The binder covers a patch of a bacterial DUF1330 domain-containing protein made up of one helix face and the strands and loops beside it. Small alanines leave room for packing along the helix, while nearby arginines supply positive charge.

Target sequence: MAGYVIVDLQVTDAQVYAEFREKVAGTVEAHGGKYLVRGGSAEAIEGDWVPNRLIVMEFESVAQIKTWLASPEFTDLREIRHRSATANVIVVEGV

Starting design, an 84-residue minibinder: SLEEKRKVIQLFHETFQGLSPKQRRKFGLLGEDIDDLLIAYFKVEKKGEGYKEAMKDFDKKFKKLKKAFKKPIKLYLKIKAANQ

Co-folded model of the target and the binder:
Amino acid sequence: MAGYVIVDLQVTDAQVYAEFREKVAGTVEAHGGKYLVRGGSAEAIEGDWVPNRLIVMEFESVAQIKTWLASPEFTDLREIRHRSATANVIVVEGV
Amino acid sequence: SLEEKRKVIQLFHETFQGLSPKQRRKFGLLGEDIDDLLIAYFKVEKKGEGYKEAMKDFDKKFKKLKKAFKKPIKLYLKIKAANQ
């Protein structure tokens, strides 16, 4: 079953966040992930939720996502993201 | 100058953050375009291998965003002034 990482974030320091964004993509690819949505325009069809900047990533499994999250290369970059954006991050198992 | 352009990029970011999702969509603004522009800026600032190509890429991205943000900046500054 595929695993999904869904992020809704707000950039608070554009320059520092851009460093994170440039470097993080390689870590996702190295762990077999791919971006399905990366900040594309969003429109509320029903309800009040409109994400600020939405990211959706697909991995082969939730286990692969947890391996990526625990990896040294991502852990170092996560600190950069924490200084430059606020985020809600979830992991979702697919069908 | 490069420093003046960096200040303009900061204004793009502030404008993007200060507009609603609906306003951003109306003008076709994407935060990732600002990210890409900043990445291009860093490559030029480092003056490393491929500097000429990096400068060309930065100038193209900067011109694109300057055009895209012209009207959004006017709207943002009007909103900001009205909230004082």

All structures and binding outcomes here are computed predictions, not measurements.

At the start, binder helix 3 lays L38, I39 and F42 along the target helix. Its D35 forms salt bridges with target R21 and R53, and its D36 with target R21. Binder helix 1 reaches target V11, A14 and Q15, and helix 2 meets target A42, E43 and V50. Each edit names a binder residue and is made on the running best.

Introducing E32G sharply decreases predicted affinity for the target. The helix 3 glutamate only grazes target R21, R38, G39 and R53, yet with glycine the binder has no reliable placement. Glycine's flexibility may weaken the helix that carries much of the interface. The starting design stays.

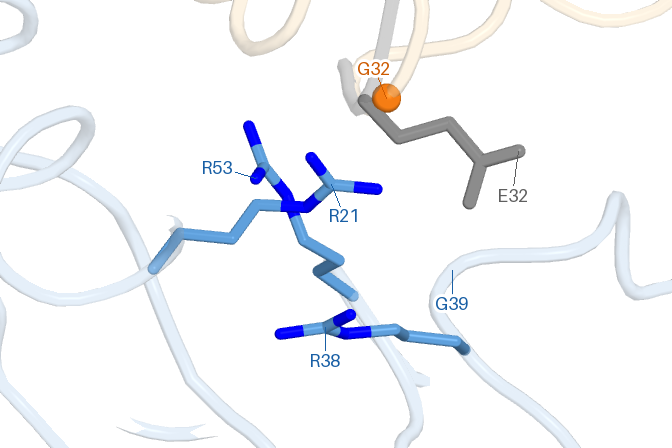
E32G laid onto the earlier design's pose, with the old side chain gray, the new residue orange, and target R21, R38, G39 and R53 blue. Each close-up shows one of several predicted models, with close polar atoms joined by dashes; the description keeps to bonds found in a majority of the models.

The computed verdict on L38F is beneficial. Both side chains rest against target A14, Q15 and A18, and binder F42 now reaches A18 as well. A broad, flat ring plausibly covers the two alanines more fully than leucine does. L38F enters the running best.

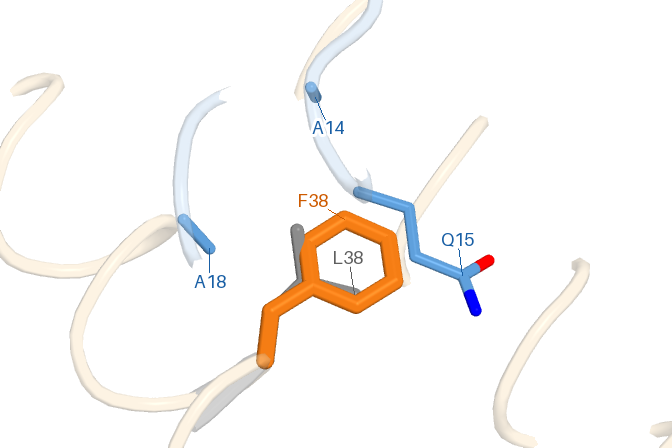
L38F beside target A14, Q15 and A18.

For variant R24H, predicted affinity is far lower than for the running best. The helix 2 arginine makes only glancing contact with target N52, and with histidine the bound arrangement becomes uncertain. Length or positive charge may matter, but so faint a contact does not explain the size of the loss.

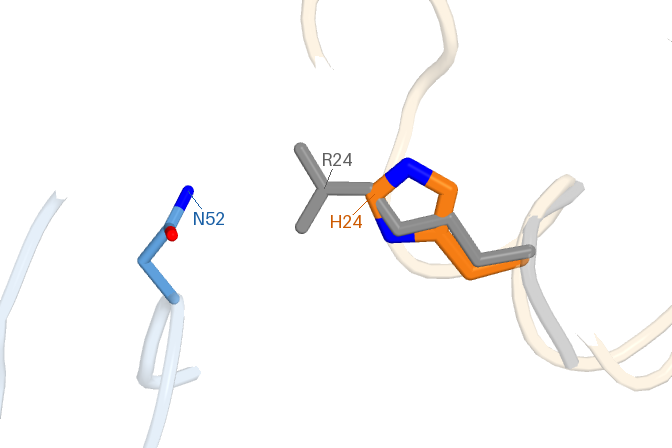
R24H beside target N52.

Introducing F42Y decreases modelled affinity. In helix 3, phenylalanine lies against target Q15, A18 and E19. Tyrosine adds a hydrogen bond to the Q15 backbone but packs against Q15 alone. The new bond apparently does not repay the narrower packing, and F42 stays.

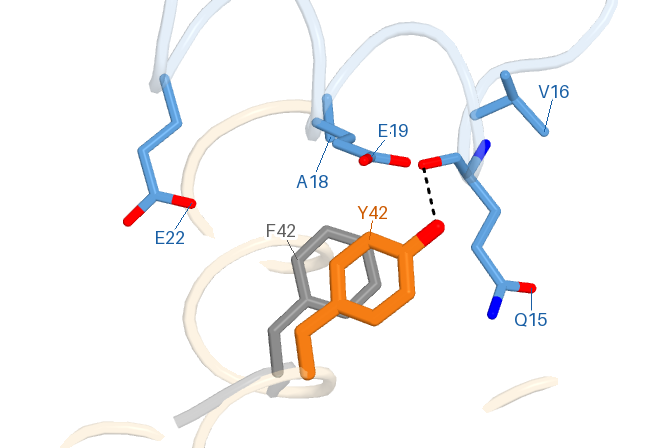
F42Y with target Q15, V16, A18, E19 and E22.

The computed verdict on E32N is inconsequential. Asparagine replaces the glutamate's marginal contacts with packing against target R21 and G39 and a hydrogen bond to the backbone of target R38. Negative charge seems dispensable here, although the closer contacts bring no net gain. The edit is not carried forward.

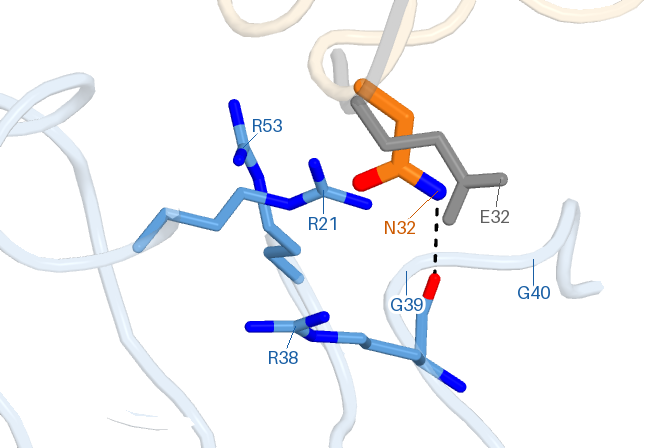
E32N among target R21, R38, G39, G40 and R53.

For variant Q17E, predicted affinity is higher than for the running best. This helix 1 position trades a hydrogen bond to the backbone of target V11 for one to target N52, and binder R24 now bonds to N52 too. Holding that loop asparagine from two helices may account for the gain. Q17E joins L38F.

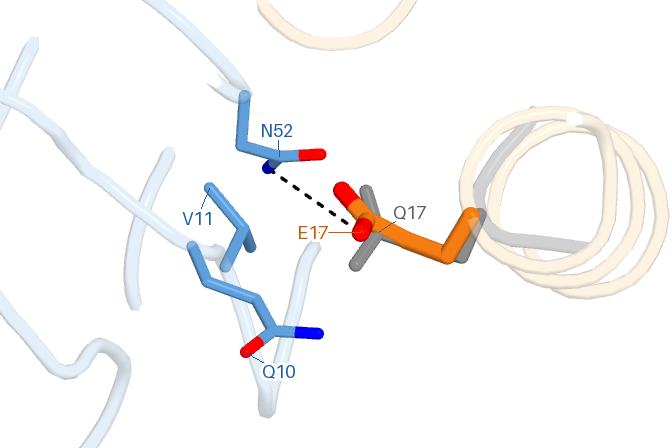
Q17E with target Q10, V11 and N52.

Introducing H13F decreases expected affinity. The new helix 1 ring keeps histidine's packing against target V11 and A14 but cannot make its hydrogen bond to the V11 backbone. Binder R24 also loses target N52, and binder F38 and F42 both lose target A18, suggesting a shift in how the binder sits. The running best is unchanged.

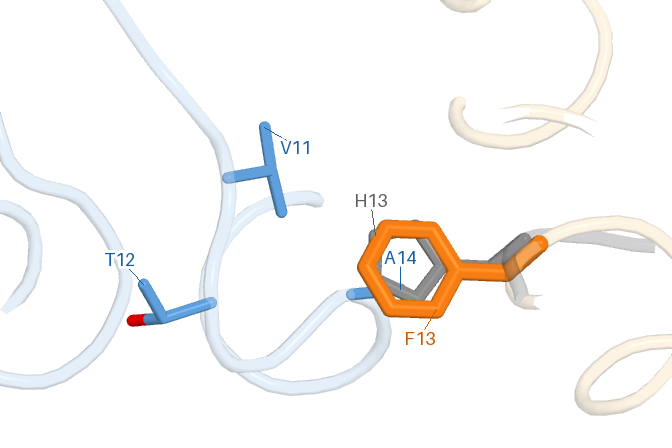
H13F beside target V11, T12 and A14.

The computed verdict on G31P is strongly detrimental. Glycine only brushes target R53, whereas proline presses against target G39 and R53, and binder F42 loses target A18. Proline lacks a backbone amide hydrogen and may distort helix 3, outweighing the added contact. G31 stays.

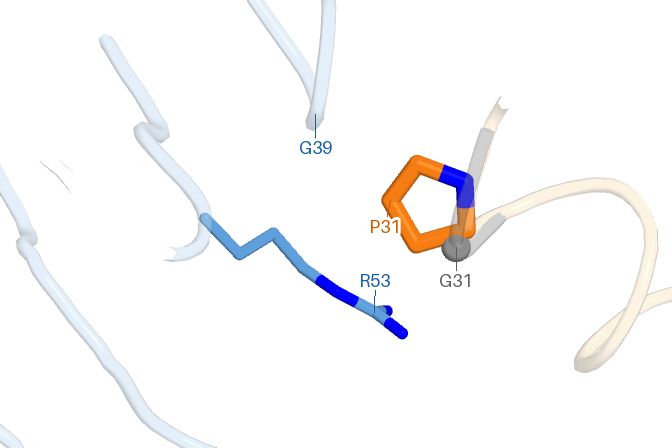
G31P beside target G39 and R53.

For variant F38V, modelled affinity falls far below the running best. Valine keeps target Q15 and A18 but no longer reaches A14. Binder R6 loses its hydrogen bond to target Q15, and binder F42 leaves target A18 and E19. A new salt bridge from binder E32 to target R21 does not compensate. The short, branched side chain seems too small for this patch.

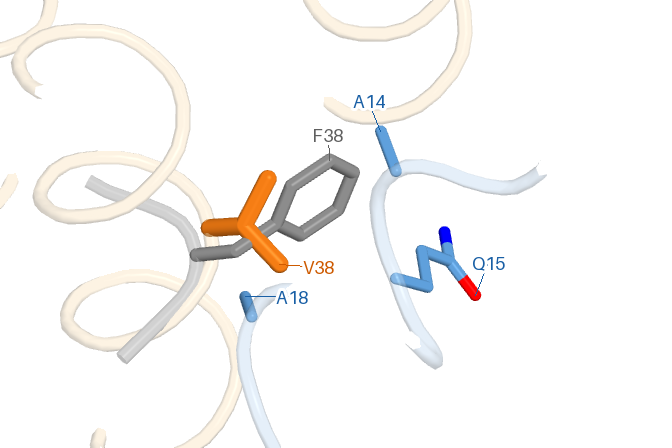
F38V with target A14, Q15 and A18.

Introducing E32W greatly decreases predicted affinity. In the running best, the glutamate now sits against target G39. Tryptophan lies on target R21 and R38 instead, and the bond from binder R24 to target N52 disappears. Since asparagine is tolerated, bulk is a likelier problem than lost charge. E32 stays.

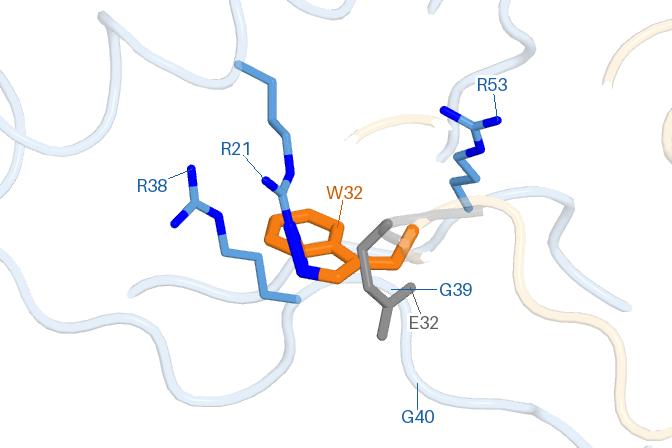
E32W among target R21, R38, G39, G40 and R53.

The computed verdict on F16Y is neutral. In helix 1, phenylalanine leans on target R53, while tyrosine only skims target N52 and R53. That packing appears to contribute little, and the running best keeps F16.

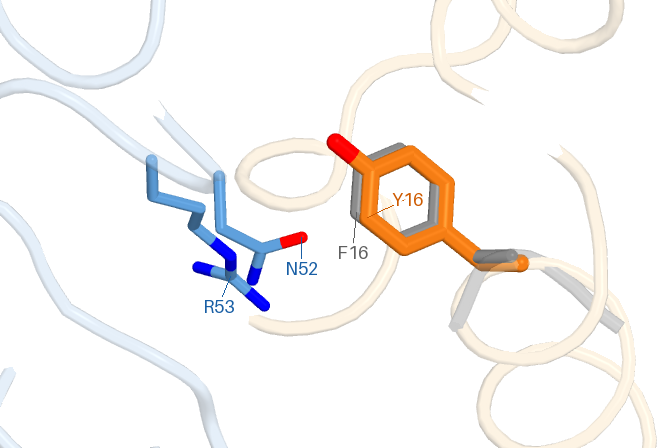
F16Y beside target N52 and R53.

For variant H13L, expected affinity is far lower than for the running best. Histidine hydrogen-bonds to the backbone of target V11 and covers V11 and A14, but with leucine no dependable binding mode emerges. Leucine has neither the polar group nor a ring, and the milder loss with phenylalanine suggests that a flat ring is useful in itself.

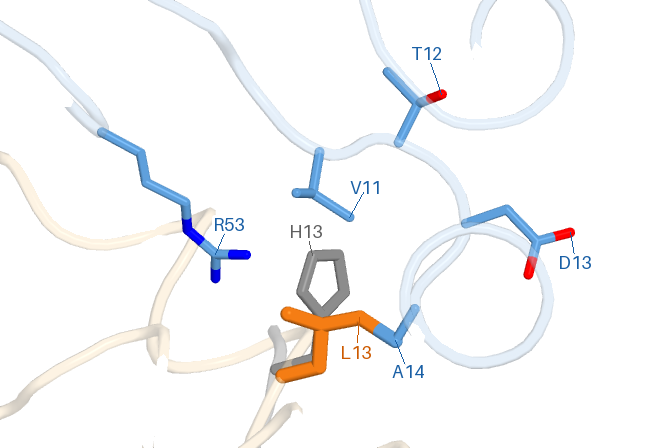
H13L with target V11, T12, D13, A14 and R53.

Introducing F38T sharply decreases modelled affinity. Without the ring over target A14, Q15 and A18, the binder cannot be placed with confidence. Threonine is short and branched like valine, and polar besides, so it probably suits both this patch and its own helix poorly.

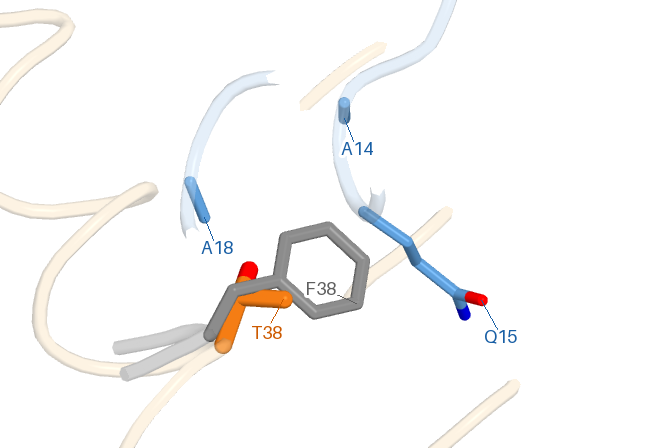
F38T beside target A14, Q15 and A18.

The computed verdict on F38Y is detrimental. Tyrosine covers the same target residues, A14, Q15 and A18, but binder R6 loses its hydrogen bond to Q15. Keeping the ring seems to limit the damage, while the hydroxyl may disturb the polar arrangement nearby. F38 stays.

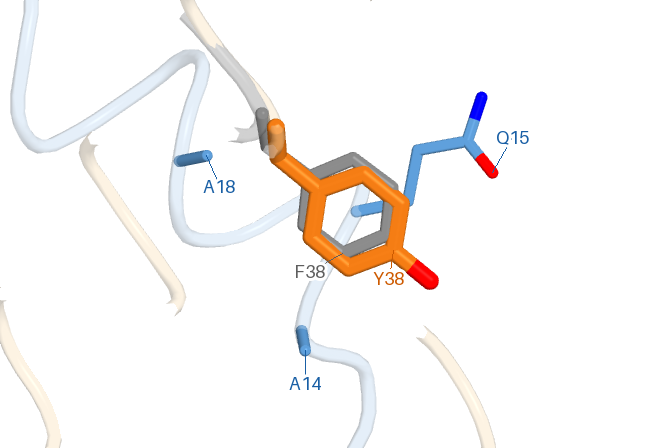
F38Y with target A14, Q15 and A18.

For variant I9M+H13F+F42L, predicted affinity is higher than for the running best. Position 9, in helix 1, has no lasting target contact before or after. Binder F13 gives up the backbone hydrogen bond to target V11 but adds T12 to its packing against V11 and A14. Binder L42 covers target Q15, A18 and E19 as phenylalanine does, and binder F38 loses A18. H13F alone is unfavorable, so its companions apparently offset its cost or change its fit, but no single edit can be credited. All three are carried forward.

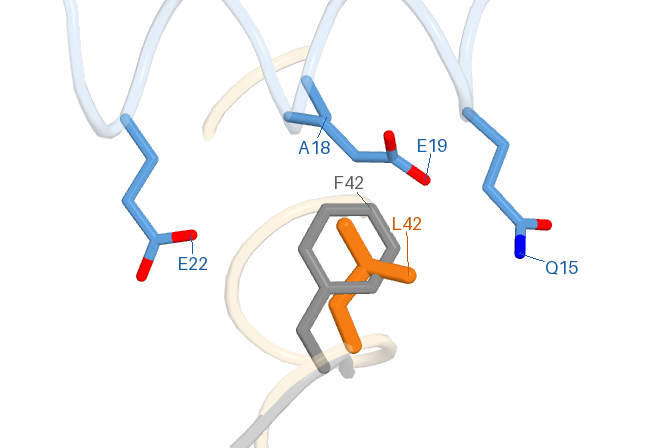
F42L with target Q15, A18, E19 and E22.

Introducing R24Q greatly decreases expected affinity. Arginine hydrogen-bonds to target N52, whereas glutamine finds no consistent partner, and the backbone of binder G31 loses its hydrogen bond to target R53. Together with R24H, this suggests that polarity cannot stand in for arginine's reach or charge. R24 stays.

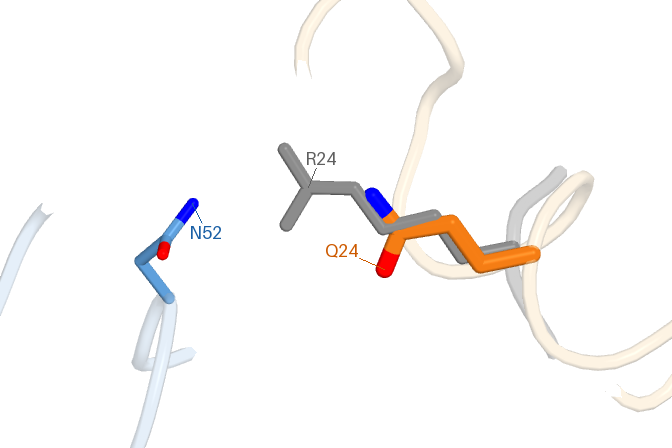
R24Q beside target N52.

The computed verdict on Y41L is inconsequential. Either side chain at this helix 3 position only grazes target Q15, and binder L42 loses its packing against Q15 at no evident cost. The position looks peripheral, and the edit is not kept.

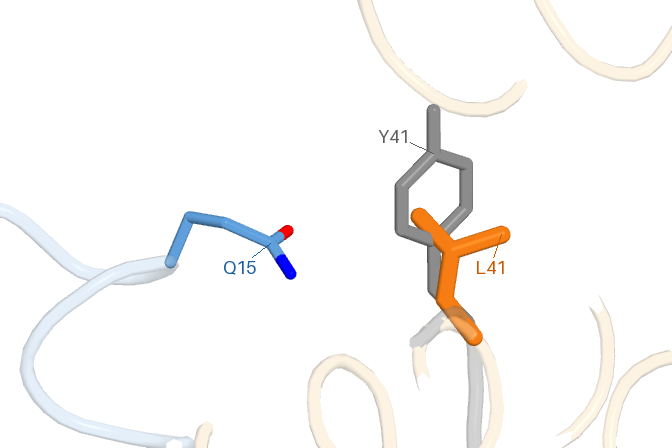
Y41L beside target Q15.

The overall best design is I9M+H13F+Q17E+L38F+F42L. It is predicted to bind far better than the start, with a confidently modelled interface.

Final sequence: SLEEKRKVMQLFFETFEGLSPKQRRKFGLLGEDIDDLFIAYLKVEKKGEGYKEAMKDFDKKFKKLKKAFKKPIKLYLKIKAANQ

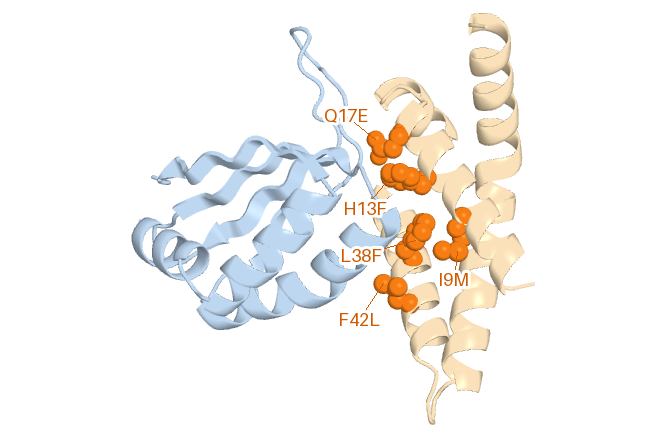
The whole final complex, with the target pale blue, the binder pale orange and the side chains that differ from the start as orange spheres.

The predictions favor a binder that lays nonpolar side chains along the target helix: F38 over target A14 and Q15, I39 over A18 and E22, and L42 over Q15, A18 and E19. Phenylalanine is the best residue tried at binder position 38. Binder position 13 favors a ring against target V11 and A14, either histidine with its hydrogen bond or phenylalanine in the company of M9 and L42.

Around this patch, the predictions favor arginine at binder position 24, reaching target N52, and glutamate over glutamine at 17, although the glutamate's own bond to N52 is not evident in the final complex. Binder D35 pairs with target R21 and R53, binder D36 with target R21, and binder R6 with target Q15, while binder P21 and R25 rest on target V50 and E43. These contacts appear in both the starting and final designs, but no variant edits those positions.

The predictions argue against short branched residues at binder position 38, tyrosine at 38 or 42, leucine at 13, histidine or glutamine at 24, proline at 31, and glycine or tryptophan at 32. They leave room for tyrosine at 16, asparagine at 32 and leucine at 41.